# Shaping a minibinder for a PadR-domain protein from Haloarcula

A binder for this site must solve two chemical problems at once: covering nonpolar side chains that stand out from helices, and accommodating the charged and amide groups among them, which are costly to strip of water. The target is a transcription regulator PadR N-terminal domain-containing protein from Haloarcula, and the starting design is a helical minibinder of 84 residues. All structures here are computed, so every effect on binding is a prediction rather than a measurement.

Target sequence: MPVKESADELMGVDEGSQVKPYLALPPSQRVMLHETAALDGSPWGGAIISSALENGADISERQGYRALNTLTDKGILREVNPEGAANQYEVTQKGRQAMKAMRKHVQEALAVVNGNASSKGRTSSFR

Starting binder sequence: SDDDDDDDDDDAADAAAAASDAETQRMARKLAAEYRRFKAEAKRNGEEDSFLDRFTDSLLRILVANPRFDMEKLLRLVVEELLQ

Backbone model:
Amino acid sequence: MPVKESADELMGVDEGSQVKPYLALPPSQRVMLHETAALDGSPWGGAIISSALENGADISERQGYRALNTLTDKGILREVNPEGAANQYEVTQKGRQAMKAMRKHVQEALAVVNGNASSKGRTSSFR
Amino acid sequence: SDDDDDDDDDDAADAAAAASDAETQRMARKLAAEYRRFKAEAKRNGEEDSFLDRFTDSLLRILVANPRFDMEKLLRLVVEELLQ
């Protein structure tokens, strides 16, 4: 019965369903995900939190570490520990897909406005 | 083991202060003004193909930084403002 992991990775992609993991994240987890992705390499938890605070996030250090732990439990981040001193983090493929799906969702909403500009070139002729 | 209670409370507190309809409408007008400014800049630079990508990235960053606003509601209002 220990063979049920990787089912999410094997189920293929459904663009409509891919945004749900992102939208389910509370704000502090969204902030920490994006800050981790923005920093180079495998940033330490303290660096991620410091970056979030410098960018105006309204979180405590405690909230930041709890968000990192929860994102790790969800498989959106993973901990790496190459030197054994402090936990470093990196975004997993699942995390990158969640951010990409949300970005695509935002862009599709804005495409309605550009659809005004592009409707002149949008014809029903399909070949 | 004492950390389990903080997790629930912190997440609930993060979602506690939703923006009012009036605040959301004001933010939508502000973002629509930024869209127009950003589009004009892209046109001056001959970068209309990258315009949507650049504005999408900027808008997403603002949405993440301002969690008091419902992302879906704010997006809809921005689009409505721009289609006026």

Each step makes a mutation in the running best, which is initially the starting design. Mutations always refer to the binder.

## 1. D10F

Binder D10, in helix 1, only grazes target R66. With phenylalanine here, predicted affinity roughly matches the running best, and the mutation is set aside. The ring merely brushes target Q63, and probably finds too little nonpolar surface to cover.

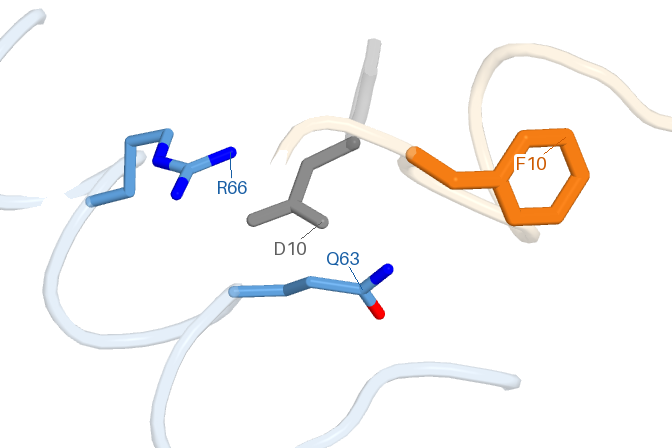
D10F near target Q63 and R66, with the old side chain gray, the new one orange and target residues blue. Dashes in these pictures mark polar contacts in a single prediction; the text counts only contacts that most of the models share.

## 2. L60D

Binder L60, in helix 3, rests against target H34 and R103. The L60D variant's predicted affinity sinks far below the running best, so leucine stays. Aspartate hydrogen-bonds to H34 but gives up the packing, and contacts with target H105, Q107 and L110 are lost elsewhere. The new bond probably cannot repay the cost of replacing a hydrophobic group with a partly buried charge.

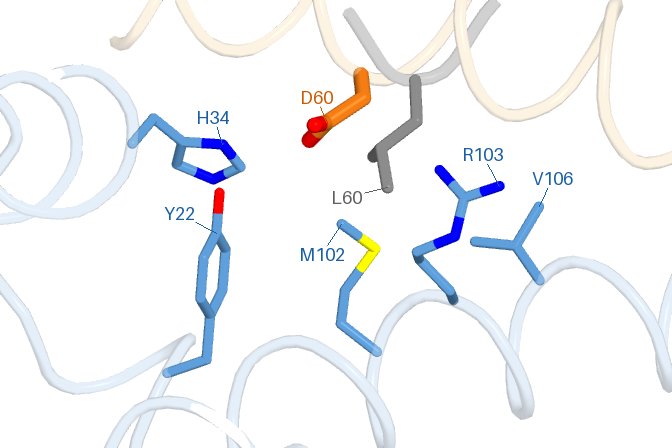
L60D with target Y22, H34, M102, R103 and V106.

## 3. F51W

Binder F51, also in helix 3, has no lasting contact with the target. All told, F51W is predicted to bind far more weakly and is discarded. Tryptophan barely reaches target N114, while binder L52 and L59 lose their packing against target Q107 and L110, respectively. The larger ring may disturb how helix 3 is seated, although its own target contact explains little.

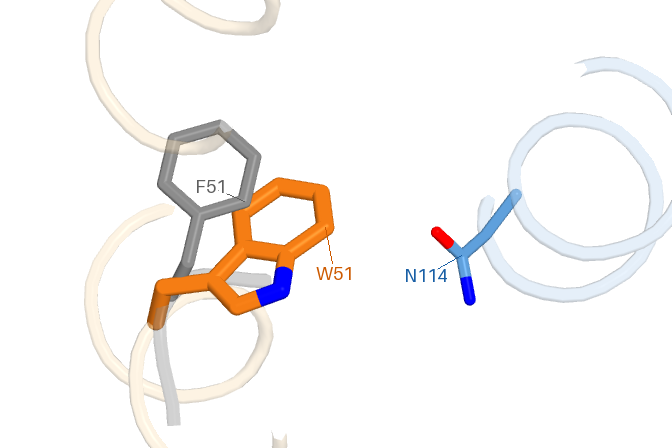
F51W beside target N114.

## 4. Y35F

Binder Y35, in helix 2, lies against target V113 and hydrogen-bonds to N114. Removing its hydroxyl leaves computed affinity about equal to the running best, which keeps tyrosine. Phenylalanine packs against target L110, V113 and N114, and binder K39 gains a hydrogen bond to the N114 backbone. These contacts may compensate for the missing hydroxyl.

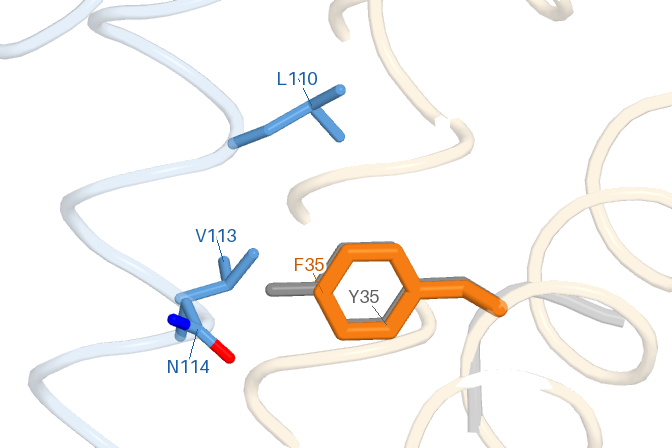
Y35F with target L110, V113 and N114, the old binder superimposed on the new pose.

## 5. A65L

Binder A65, in helix 3, makes no persistent target contact. The A65L variant's predicted affinity rises above the running best, and the mutation is carried forward. Leucine packs against target N55, to which binder R61 now hydrogen-bonds. The longer side chain probably extends the interface enough to outweigh the contacts that binder D14 loses with target P27 and the S28 backbone, and the lost packing of binder E72 against target H105.

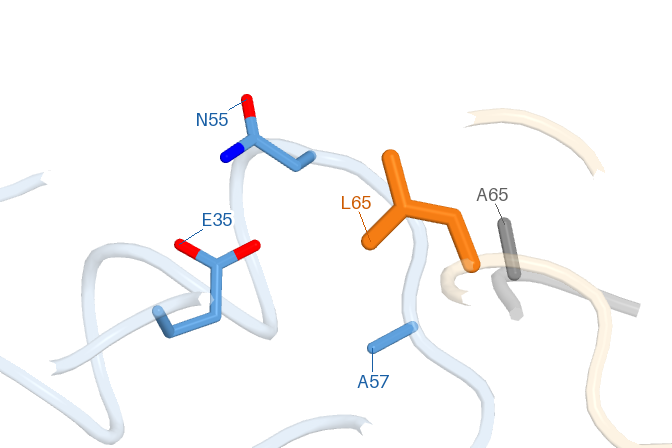
A65L with target E35, N55 and A57.

## 6. P67Q

Binder P67, in the loop between helices 3 and 4, sits against target P27. Overall, P67Q is predicted to bind more strongly, making A65L/P67Q the running best. Glutamine retains the P27 contact, adds packing against target V31 and D58, and hydrogen-bonds to the D58 backbone, although binder L83 loses contact with target N116. The gain plausibly comes from an amide that can reach and pair with the backbone of a target loop.

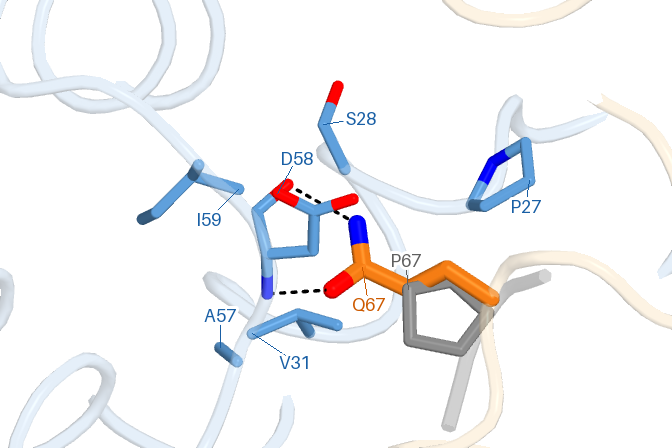
P67Q with target P27, S28, V31, A57, D58 and I59.

## 7. R61K

Binder R61, in helix 3, hydrogen-bonds to target N55. With lysine, modelled affinity is comparable to the running best, and arginine is retained. Lysine only skims N55, suggesting that this hydrogen bond contributes little by itself.

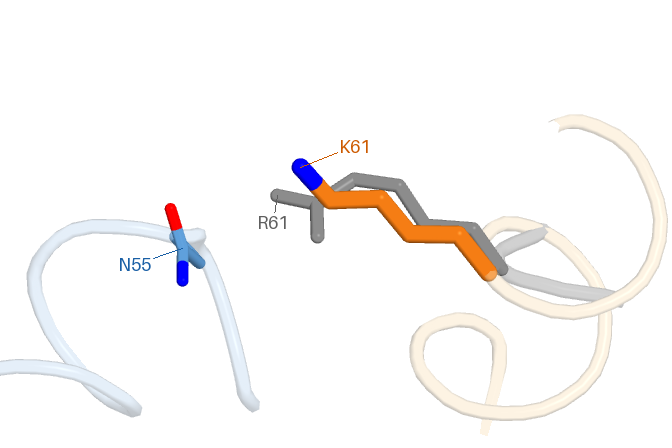
R61K beside target N55.

## 8. L83Q

Binder L83, at the end of helix 4, leans on target V113. The L83Q variant's affinity is expected to stay about level, so the running best is unchanged. Glutamine still packs against V113, though helix 4 loses contacts with target A7, M11 and V13. A position so near the terminus may let the amide remain in water while its carbon atoms meet the valine.

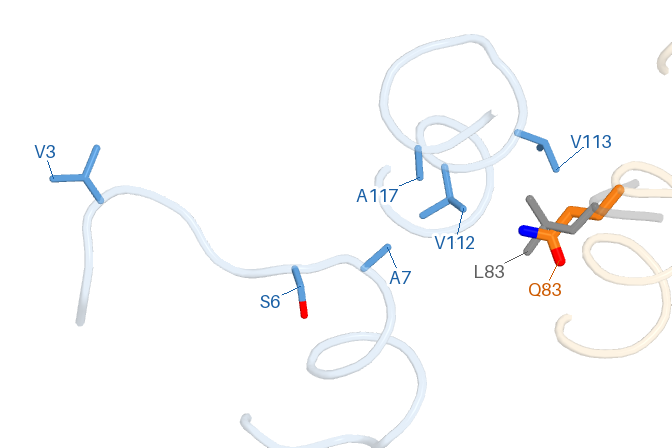
L83Q with target V3, S6, A7, V112, V113 and A117.

## 9. Y35E

In the running best, binder Y35 covers target L110 and V113 and hydrogen-bonds to N114. On balance, Y35E is predicted to bind more weakly and is dropped. Glutamate makes only glancing contact with N114, the binder shifts, and contacts with target A7, M11 and R66 are lost. Since phenylalanine is tolerated here, the likely need is for a nonpolar surface over L110 and V113, which a carboxylate cannot supply.

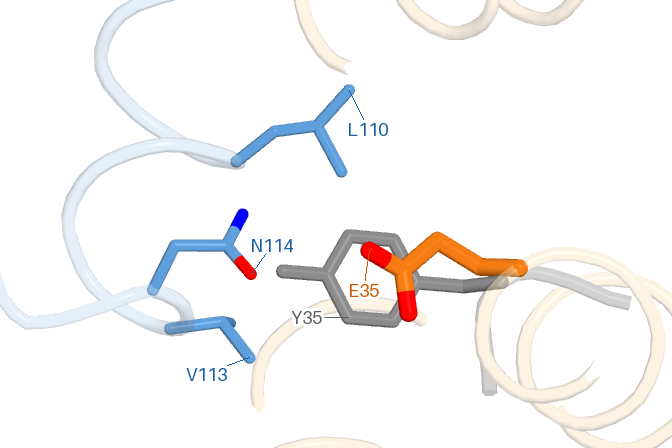
Y35E with target L110, V113 and N114.

## 10. V64Y

Binder V64, in helix 3, nestles against target V31 and H34. Tyrosine gives a predicted affinity similar to the running best, and valine remains. The ring meets the same residues, so the position appears to have room for extra bulk without rewarding it.

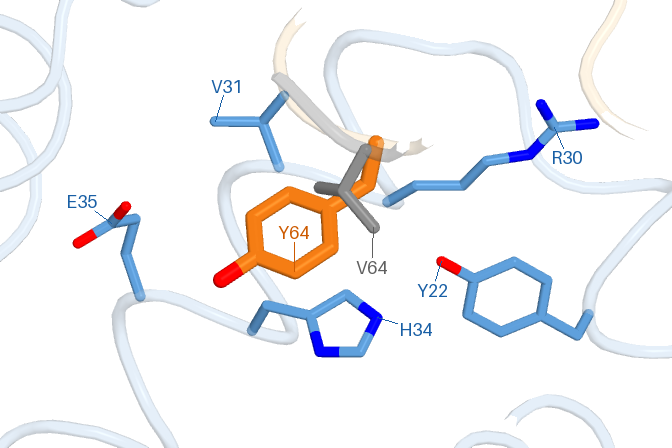
V64Y with target Y22, R30, V31, H34 and E35.

## 11. D14E

Binder D14, in helix 1, now hydrogen-bonds to target Q63. The D14E variant's computed affinity stays close to the running best, and the mutation is not adopted. Glutamate scarcely touches Q63, binder D7 gains a salt bridge to target R66, and binder E72 parts from target V13. The polar contacts in this region seem able to rearrange at little cost.

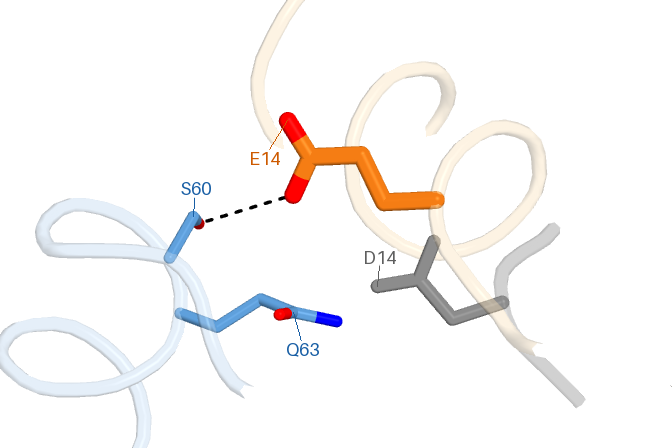
D14E near target S60 and Q63.

## 12. D53K

Binder D53, in helix 3, forms a salt bridge with target R103 and a hydrogen bond with Q107. All told, D53K is predicted to bind much as before, and aspartate stays. Lysine loses both interactions and puts a positive charge near R103. The contacts do not explain why this is tolerated.

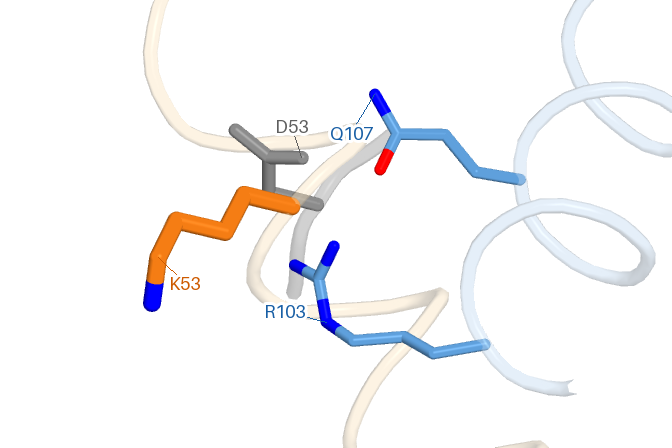
D53K with target R103 and Q107.

## 13. M71W

Binder M71, in helix 4, fits among target Y22, R30 and M102. With tryptophan, predicted affinity decreases sharply relative to the running best, so methionine is kept. The indole meets the same residues, but packing is lost between binder T56, L60 and E72 and target V106, H34 and V13, respectively. A rigid, bulky ring probably props the surfaces apart where flexible methionine can conform.

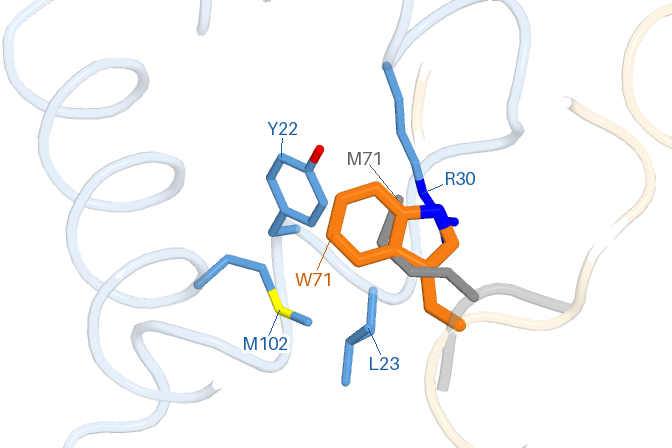
M71W among target Y22, L23, R30 and M102.

## 14. E80I

Binder E80, in helix 4, lightly touches target A7. The E80I variant's modelled affinity remains about level with the running best, which keeps glutamate. Isoleucine finds no stable partner, and contacts with target V13 and R66 lapse elsewhere. Added hydrophobicity presumably offers nothing when it does not reach the target.

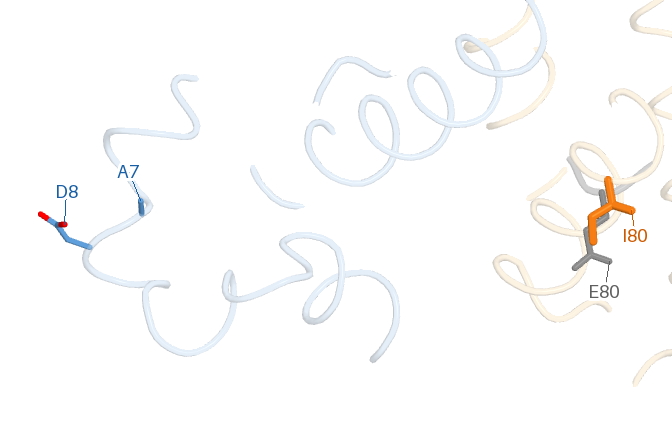
E80I near target A7 and D8.

## 15. D10A

In the running best, binder D10 forms salt bridges with target R62 and R66 and also packs against R66. Overall, D10A is expected to bind about as strongly, and it is not carried forward. Alanine keeps none of these contacts. Together with D10F, this suggests that the charge matters little, perhaps because water competes well with exposed ion pairs.

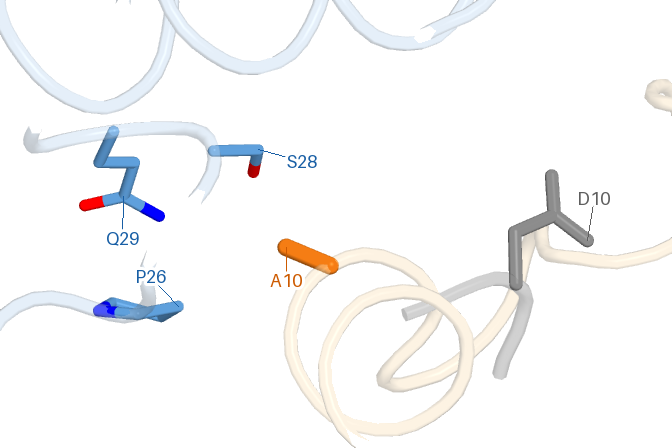
D10A with target P26, S28 and Q29, the old binder superimposed on the new pose.

## 16. E72D

Binder E72, in helix 4, lies against target V13 and L23 and hydrogen-bonds to H105. Shortening it leaves predicted affinity near that of the running best, and glutamate stays. Aspartate loses V13 but preserves the L23 contact and the H105 bond, which may be all this position needs.

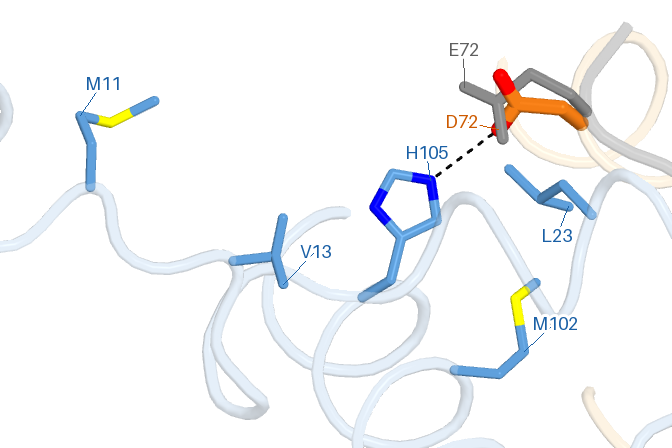
E72D with target M11, V13, L23, M102 and H105.

## 17. D2S

Binder D2, in the acidic N-terminal loop, has no settled target contact. The D2S variant's predicted affinity holds roughly level, leaving the running best in place. Serine likewise finds no partner, which probably accounts for the result, and binder E72 loses its packing against target V13 without evident cost.

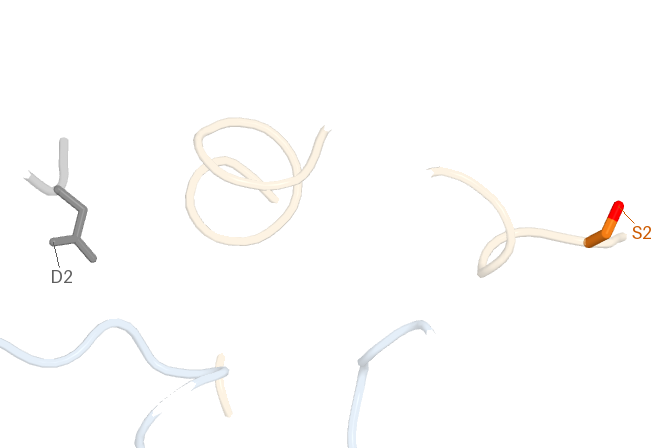
D2S with the old binder superimposed on the new pose and no target residue near enough to draw.

## 18. D7P

Binder D7, in the same loop, grazes target R66. All told, D7P is computed to bind about as well as the running best and is set aside. Proline makes no consistent contact, and binder D10 loses its salt bridge to R66, again suggesting that this ion pair is dispensable.

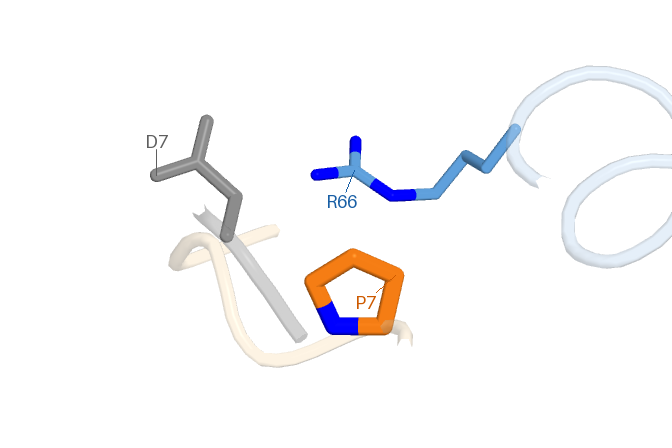
D7P near target R66, the old binder superimposed on the new pose.

## 19. D11E

Binder D11, in helix 1, has no sustained target contact in the running best. With glutamate, predicted affinity is essentially matched, and aspartate is retained. The longer side chain reaches target P26, but apparently covers too little surface to matter.

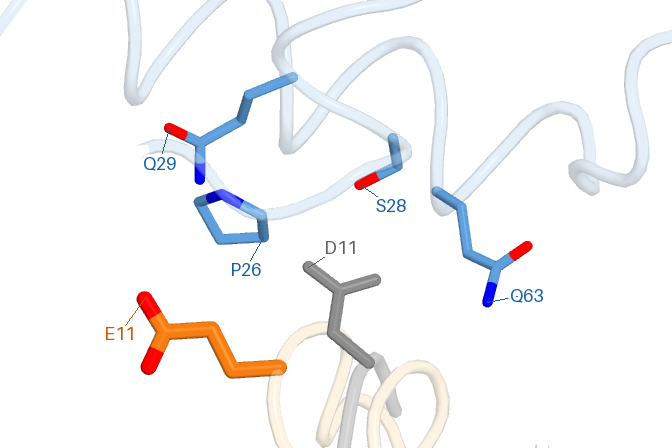
D11E with target P26, S28, Q29 and Q63.

## The final design and the target's preferences

The best design overall is A65L/P67Q. Its interface is modelled with confidence, and it is predicted to bind far better than the starting design.

Final binder sequence: SDDDDDDDDDDAADAAAAASDAETQRMARKLAAEYRRFKAEAKRNGEEDSFLDRFTDSLLRILVLNQRFDMEKLLRLVVEELLQ

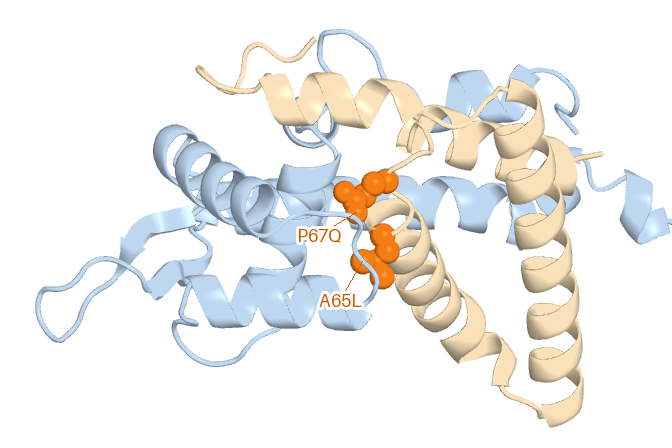
The final complex, with the target pale blue, the binder pale orange and the side chains introduced by A65L/P67Q as orange spheres.

The predictions favor a largely hydrophobic interface carried by binder helices 3 and 4. Binder position 60 suits a nonpolar side chain such as leucine against target H34 and R103, and position 71 suits flexible methionine among target Y22, R30 and M102. From helix 2, either tyrosine or phenylalanine at position 35 can cover target L110 and V113. Binder L52, F55, T56, L59, L75, V79 and L82 also line the target helix running through V106 to V113, although their individual contributions are untested.

The predicted gains lie at the end of helix 3 and in the following loop. Leucine at binder position 65 reaches target N55 when introduced and rests on A57 in the final model. Glutamine at binder position 67 combines packing against target P27, V31 and D58 with a hydrogen bond to the D58 backbone.

The models disfavor acidic residues at binder positions 35 and 60, and tryptophan at position 71 or 51, even though F51 has no steady hold on the target. They are largely indifferent to the single mutations tried in the acidic N-terminal region and at binder positions 53, 61, 64, 72, 80 and 83. They therefore favor preserving the close nonpolar fit and extending it toward the target loop around A57 and D58 over tuning individual salt bridges.